# Substitutions in a minibinder against a muconolactone isomerase domain-containing protein

The target is a muconolactone isomerase domain-containing protein.

Target sequence: MKYLVTGHQVIPGAGHTDQVNYLRAAKAWVKRHKEAGQLEAVYSFTDGGGVFIMNVSSHEELMKLLLTFPLSPLTQWSVRPMIDFVESADIIINTLKNFA

Starting binder sequence: SEDKILAVALVFLDDPKEIGYQWAVFDKIMRKLGAAKDEKEAREVLKNAYLEHKGSFSEELKKKLKAAFAENLGEELAAQLDLN

In silico complex, binder last:
């Protein structure tokens, strides 16, 4: 199951030392879950926040990953399930043929 | 190395049943790691966090943590987790 996950900060960061360490932990989290095949892409927005393209086996797995992201307490998440474009198009085409 | 220290620190969050408590432990670890002068102190931060809080960890989390200590920080340090 693929998800577009976006996040933005809802609370200003702590002092520089705490922020640095949490960012280092976030980098380690990204490495761990990329190596596990659970993150396909990770980008920061230039105006704050970021985006994950996540590949997970369930909604529960998604929730656990997001809740264990080191910046999660400072992040408001938006989650959108995704489907392959060709698969989506085929489903729509087949559905519309049944209405003809 | 710093990557290995953080790899172990992240495993303290790997208990789906106790996520709120695990976050409190994780936040304390991160604060203490920020004050650590070198890798030796950072390793002690992780070991002491385990020993202090293990009574409240699930058996699954303890297994994950012992494995993470052994894999990332060595079997000698991992063996110290059983001292009680």
């Amino acid at each position: 199951m693929k998800y577009l996950v976006t996040g933005h900060q809802v609370i200003p960061g702590a002092g520089h030392t705490d922020q640095v360490n949490y960012l280092r932990a976030a980098k380690a989290w990204v490495k761990r879950h990329k190596e596990a095949g659970q993150l396909e892409a990770v980008y920061s927005f230039t105006d704050g926040g970021g985006v994950f393209i996540m590949n997970v086996s369930s909604h529960e797995e998604l929730m656990k990953l997001l809740l264990t992201f080191p910046l999660s307490p400072l992040t408001q998440w938006s989650v959108r399930p995704m489907i392959d474009f060709v698969e989506s198009a085929d489903i729509i085409i087949n559905t519309l043929k049944n209405f003809a | 190395s710093e990557d290995k220290i953080l790899a172990v620190a992240l495993v303290f969050l790997d208990d789906p049943k106790e996520i709120g408590y695990q976050w409190a432990v994780f936040d304390k670890i991160m604060r203490k790691l920020g004050a650590a002068k070198d890798e030796k102190e950072a390793r002690e931060v992780l070991k002491n966090a385990y020993l202090e809080h293990k009574g409240s960890f699930s058996e699954e989390l303890k297994k994950k943590l012992k494995a993470a200590f052994a894999e990332n920080l060595g079997e000698e340090l991992a063996a110290q987790l059983d001292l009680n």

All structures and binding outcomes here are computed predictions rather than measurements.

## Asp14Ser and Phe26Tyr

What happens when the binder takes Asp14Ser in a loop and Phe26Tyr in helix 2?

Predicted affinity decreases sharply, and no reliable binding arrangement emerges. Serine cannot keep Asp14's salt bridge to target Arg32, while tyrosine adds a polar hydroxyl to a ring resting on target Pro70. Either could be responsible. The starting sequence remains the working design.

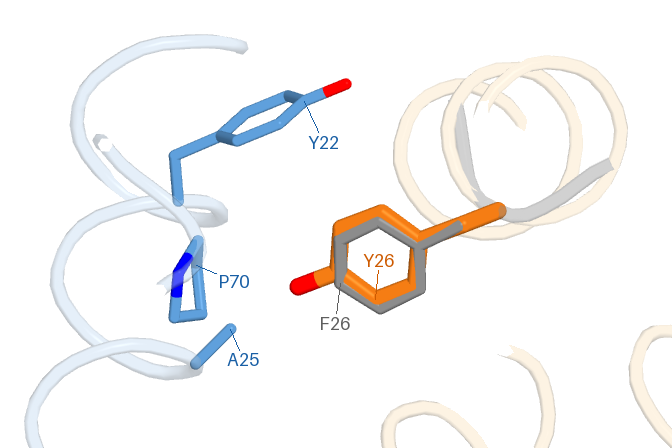
Phe26Tyr is overlaid on the earlier pose, with the old side chain gray, the new one orange and target Tyr22, Ala25 and Pro70 blue. Dashes in these pictures mark polar contacts in a single prediction; only those that persist from model to model count as bonds in the text.

## Leu13Phe and Asp14Ala

How does the binder fare with Leu13Phe and Asp14Ala, where helix 1 meets the loop?

This variant is expected to be a far weaker binder and is set aside. Leu13 lies against target Thr68 and Asp14 pairs with target Arg32, but their replacements cannot be placed with confidence. Added bulk, lost charge or both may be the cause.

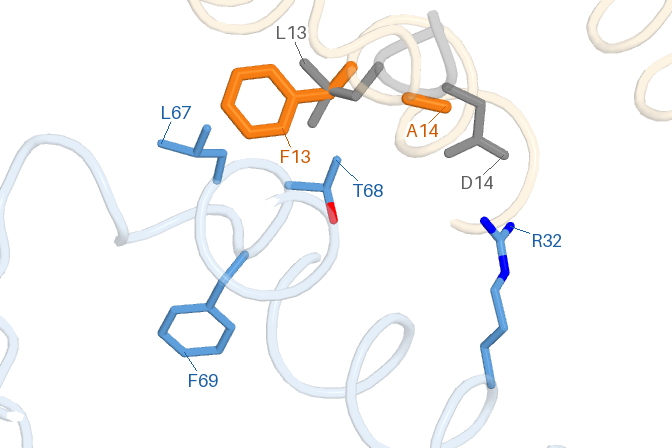
Leu13Phe and Asp14Ala appear with target Arg32, Leu67, Thr68 and Phe69.

## Asp27Leu

What does Asp27Leu do in helix 2?

It is predicted to destabilize the complex severely, so aspartate stays. Binder Asp27 hydrogen-bonds to target Tyr22, which the similarly sized but nonpolar leucine side chain cannot do. That bond probably matters, although the variant gives no dependable structure to inspect.

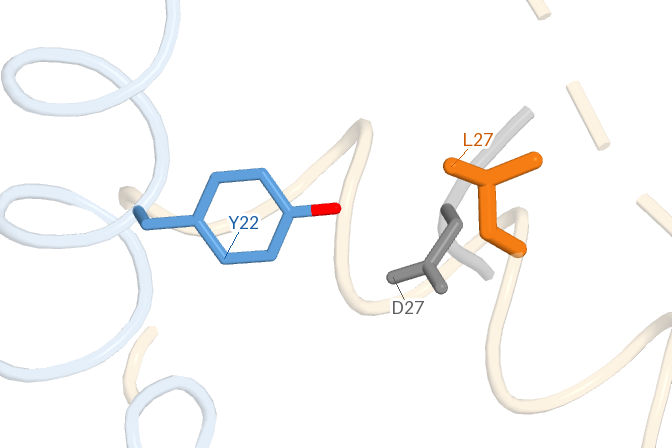
Asp27Leu is superimposed on the earlier pose beside target Tyr22.

## Leu13Ala and Trp23Leu

What follows from Leu13Ala in helix 1 together with Trp23Leu in helix 2?

The modelled interaction gets much weaker, leaving the binder's position uncertain. In the working design, Leu13 touches target Thr68, while Trp23 hydrogen-bonds to the backbone of target Leu67 and nestles against target Phe69, Pro70 and Pro73. Both substitutions shrink a contacting side chain, so their effects cannot be separated. Neither is kept.

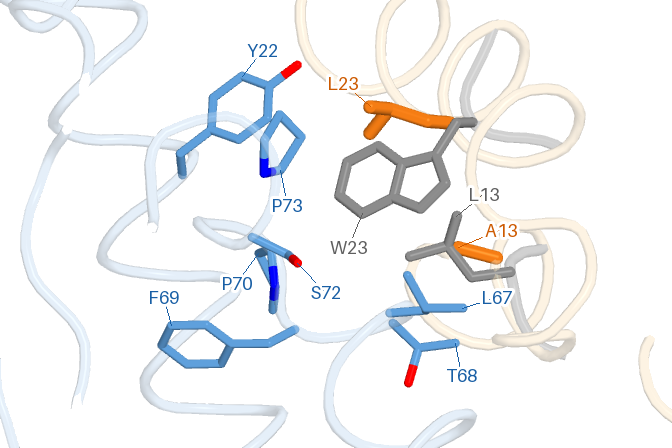
Trp23Leu and Leu13Ala are laid over the earlier pose with target Tyr22, Leu67, Thr68, Phe69, Pro70, Ser72 and Pro73.

## Leu6Tyr and Asp14Glu

How does the binder respond to Leu6Tyr in helix 1 and Asp14Glu in the loop?

Predicted affinity increases greatly, and both substitutions enter the working design. Binder Tyr6 retains leucine's contacts with target Arg24 and Ala25, and also reaches target Asn21 with packing and a hydrogen bond. Binder Glu14 preserves the salt bridge to target Arg32 on a longer side chain. The gain could come from tyrosine's added contacts, glutamate's reach or both.

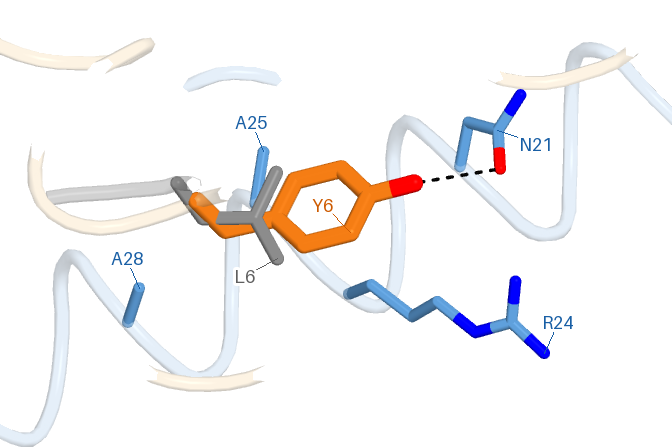
Leu6Tyr is shown with target Asn21, Arg24, Ala25 and Ala28.

## Met30Leu

What is the effect of Met30Leu in helix 2?

The substitution is predicted to be harmful and is dropped. Like methionine, leucine touches target Asn21, Tyr22 and Ala25 and has a backbone hydrogen bond with that asparagine. Nearby, however, binder Tyr6 loses its packing against target Asn21, and binder Phe26 its contact with target Tyr22. Flexible methionine may accommodate these neighbours better than branched leucine.

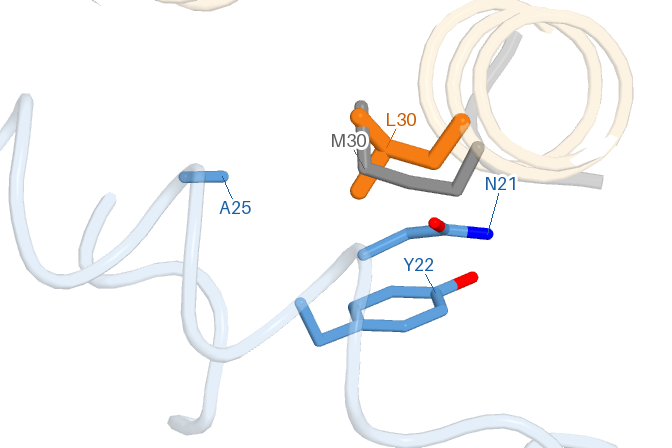
Met30Leu is drawn beside target Asn21, Tyr22 and Ala25.

## Trp23Ile and Arg31His

What if helix 2 carries both Trp23Ile and Arg31His?

A much weaker binder is expected, and the working design stands. Isoleucine only grazes target Leu67, giving up tryptophan's hydrogen bond and its packing against target Thr68, Phe69, Pro70 and Pro73. Binder Leu10 also loses target Pro70, and binder Phe26 loses target Tyr22. New contacts do not make up the difference, although binder His31 hydrogen-bonds to target Asp18 and binder Ile19 meets target Lys64 and Leu67. The missing tryptophan is a plausible cause, but this pair does not isolate it.

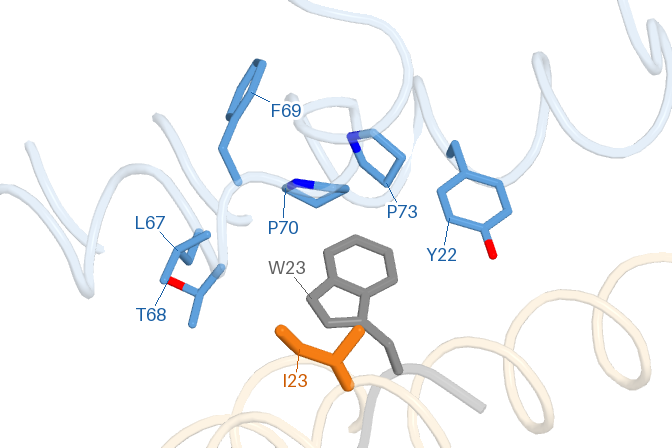
Trp23Ile appears among target Tyr22, Leu67, Thr68, Phe69, Pro70 and Pro73.

## Gly34Leu

What comes of Gly34Leu, further along helix 2?

The modelled interaction gets weaker, so glycine is retained. Binder Gly34 scarcely reaches target Asn21, whereas leucine lies against target Thr17 and Asn21. These contacts do not explain the decline, and they show that extra packing is not automatically a benefit.

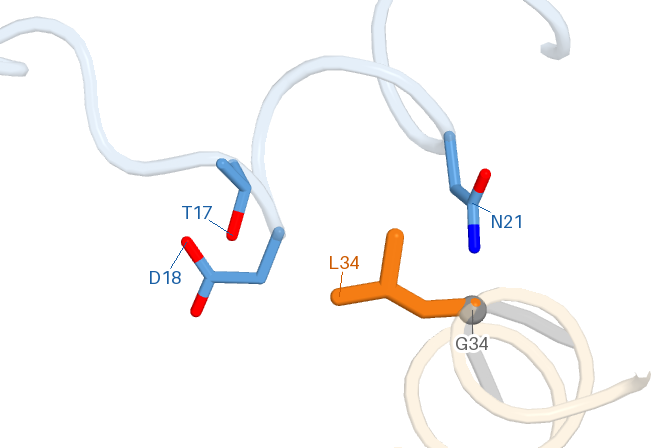
Gly34Leu is shown near target Thr17, Asp18 and Asn21.

## Ala7Glu

How does Ala7Glu in helix 1 affect the complex?

Predicted affinity is essentially unchanged, and alanine stays. Binder Ala7 only brushes target Ala28 and Arg32, while glutamate gains a salt bridge to target Lys31 and a backbone hydrogen bond with target Arg32. The cost of drawing charged groups away from water may cancel what they gain by pairing.

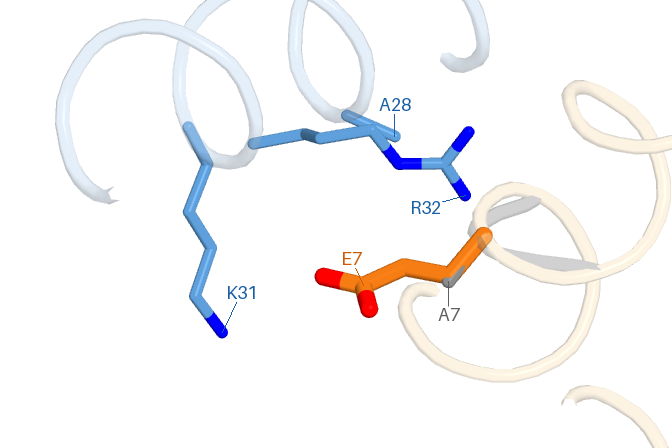
Ala7Glu is drawn with target Ala28, Lys31 and Arg32.

## Trp23Asp

What does Trp23Asp do in helix 2?

It is predicted to destabilize the complex greatly and is discarded, with no trustworthy bound arrangement. Small, charged aspartate is a poor substitute for a broad ring that covers target Thr68, Phe69, Pro70 and Pro73 and donates a hydrogen bond to the target's Leu67 backbone. Together with the leucine and isoleucine variants, this single substitution suggests that binder Trp23 is an anchor.

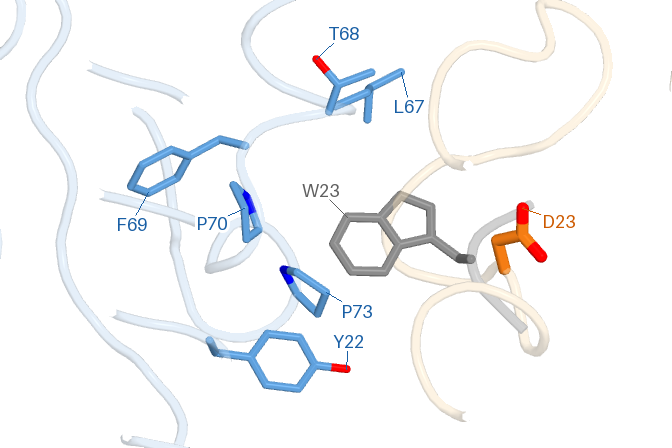
Trp23Asp is shown with target Tyr22, Leu67, Thr68, Phe69, Pro70 and Pro73.

## Val11Trp and Asp27Trp

How do Val11Trp in helix 1 and Asp27Trp in helix 2 fare together?

Predicted affinity decreases, and neither is carried forward. Binder Trp11 leans on target Arg32, which valine hardly reaches, and binder Ala7 and Leu10 gain contacts with that arginine too. Binder Glu14 adds a salt bridge to target Lys64. However, binder Trp27 trades the hydrogen bond to target Tyr22 for packing, and binder Trp23 loses target Phe69. These losses may outweigh the gains, though each substitution's share is unknown.

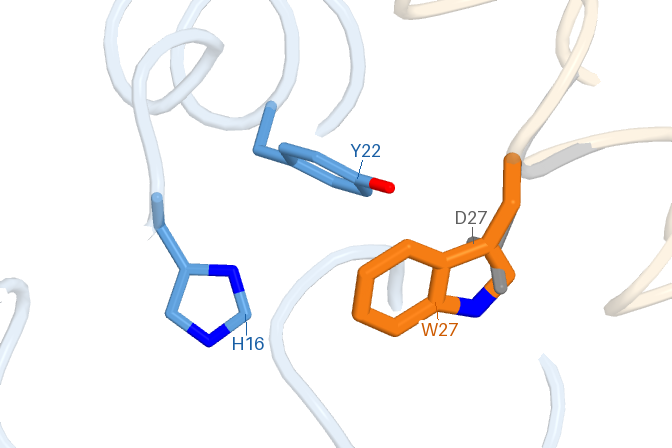
Asp27Trp appears beside target His16 and Tyr22.

## Phe26Leu

What results from Phe26Leu in helix 2?

The variant is expected to be a far weaker binder, so phenylalanine remains. Its ring touches both target Tyr22 and Pro70, whereas leucine holds no lasting contact with the target. Hydrophobicity alone seems insufficient here, and the ring's reach and flat shape probably matter.

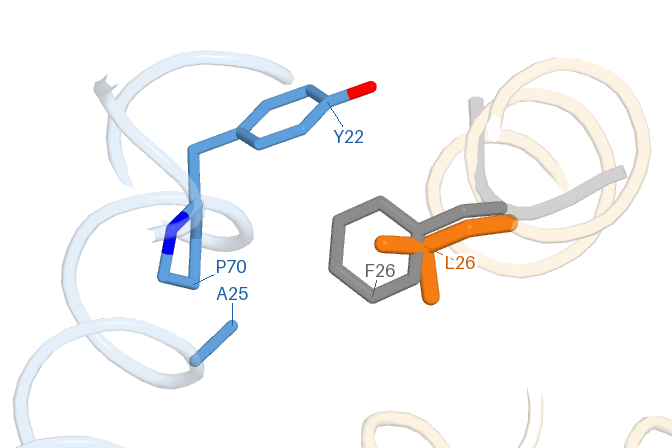
Phe26Leu is drawn with target Tyr22, Ala25 and Pro70.

## Glu2Gln

What happens with Glu2Gln, near the start of helix 1?

The substitution is predicted to be harmless but brings no clear gain, and it is not adopted. Both side chains lie against target Arg24, with glutamine making a hydrogen bond in place of glutamate's salt bridge. A neutral polar partner apparently serves this arginine about as well as a charged one.

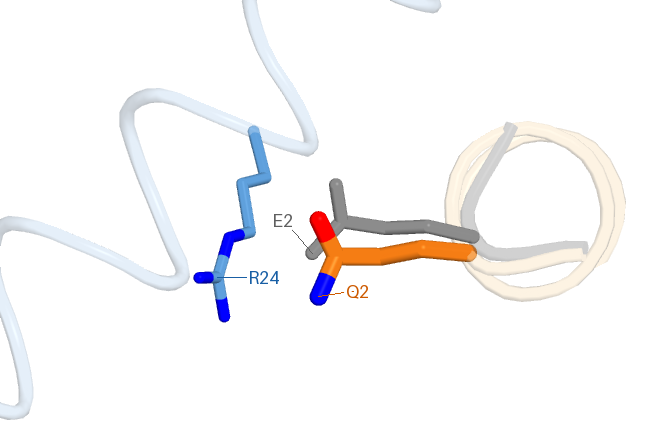
Glu2Gln is shown next to target Arg24.

## Pro16Tyr

How does the binder respond to Pro16Tyr in the loop?

The modelled interaction gets stronger, and Tyr16 joins the working design. Proline makes only glancing contact with target Lys64, while tyrosine settles against target Lys64 and Thr68. Its larger ring probably spans the gap to the nonpolar parts of those side chains, though removing proline may also let the loop adjust.

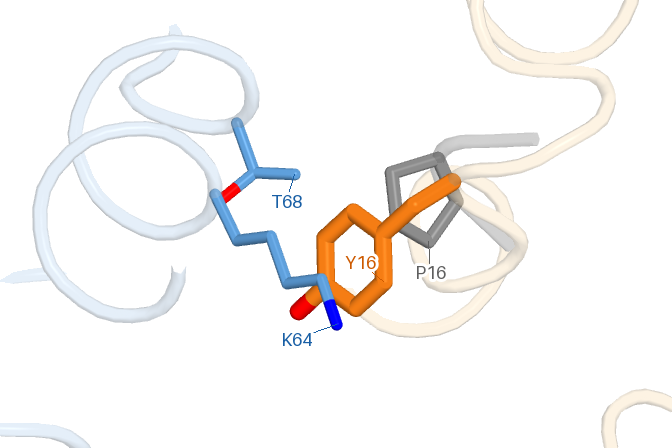
Pro16Tyr appears with target Lys64 and Thr68.

## Tyr16Pro and Gln22Asp

What is the effect of Tyr16Pro in the loop combined with Gln22Asp in helix 2?

The pair is predicted to be harmful and is not kept. Restoring proline removes the packing against target Lys64 and Thr68, although binder Tyr21 now meets target Leu67 and Thr68. Binder position 22 has no persistent target contact with either side chain. Given the result for Pro16Tyr alone, losing that tyrosine probably explains the decline, but Gln22Asp may contribute.

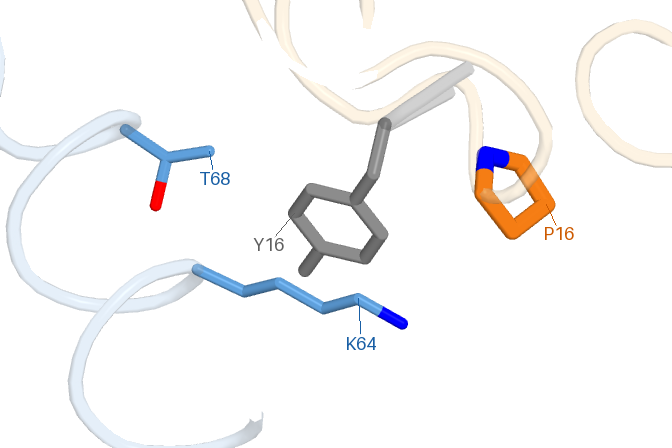
Tyr16Pro is drawn beside target Lys64 and Thr68.

## Asp27Phe

What follows from Asp27Phe in helix 2?

Predicted affinity decreases steeply, and the variant, which cannot be placed reliably, is set aside. Phenylalanine's side chain cannot reproduce the hydrogen bond to target Tyr22. Variants with leucine, tryptophan and phenylalanine here all fare worse, suggesting that the site prefers a small polar partner.

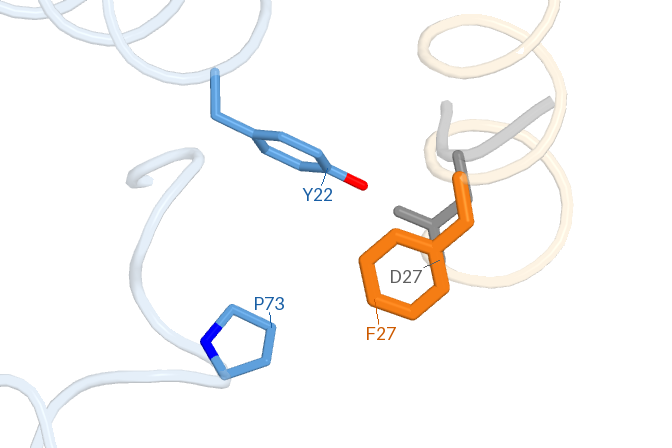
Asp27Phe is overlaid on the earlier pose with target Tyr22 and Pro73.

## Leu10Val

What does Leu10Val do in helix 1?

It is predicted to stabilize the complex and becomes part of the working design. Valine keeps leucine's contacts with target Ala25, Ala28 and Trp29 but no longer reaches target Pro70. Meanwhile, binder Phe26 gains contact with target Ala25. The shorter side chain may leave room for that ring to sit more snugly.

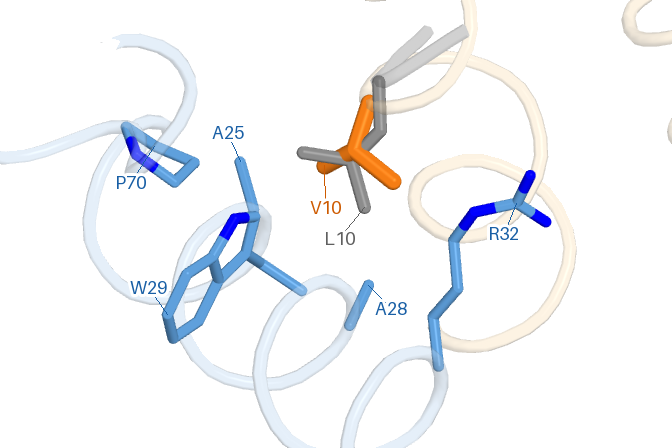
Leu10Val is shown with target Ala25, Ala28, Trp29, Arg32 and Pro70.

## Leu6Tyr, Leu10Val, Asp14Glu and Pro16Tyr together

The best design overall carries these four substitutions. It is expected to be a much stronger binder than the starting sequence, and its interface is predicted with confidence.

Final binder sequence: SEDKIYAVAVVFLEDYKEIGYQWAVFDKIMRKLGAAKDEKEAREVLKNAYLEHKGSFSEELKKKLKAAFAENLGEELAAQLDLN

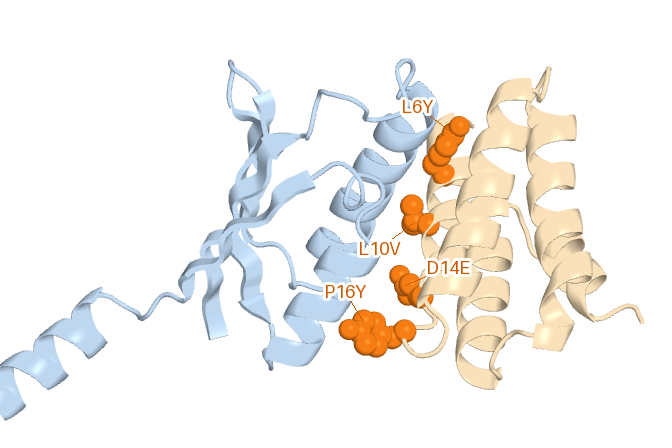
The whole final complex shows the target in pale blue and the binder in pale orange, with the side chains from Leu6Tyr, Leu10Val, Asp14Glu and Pro16Tyr as orange spheres.

What does this target want from a binder?

The predictions favor an interface built around binder helix 2. Trp23 covers target Phe69, Pro70 and Pro73 and hydrogen-bonds to the target backbone, while Phe26 spans target Tyr22, Ala25 and Pro70. Binder Asp27 supplies a polar partner for target Tyr22, and flexible Met30 fits against target Asn21, Tyr22 and Ala25.

In helix 1 and the loop, they favor compact valine at binder position 10 and tyrosine at 16, facing target Lys64. Binder Tyr6 and Glu14, which engage target Asn21 and Arg32 respectively, are supported only as a pair. Binder position 2 tolerates glutamine, and position 7 tolerates glutamate.

The predictions argue against replacing the binder's rings at 23 and 26 with smaller side chains, putting hydrophobic residues at 27, or using leucine at 30 or 34. Variants that alter Leu13 or remove the acid at 14 also fare poorly, though each carries a second substitution.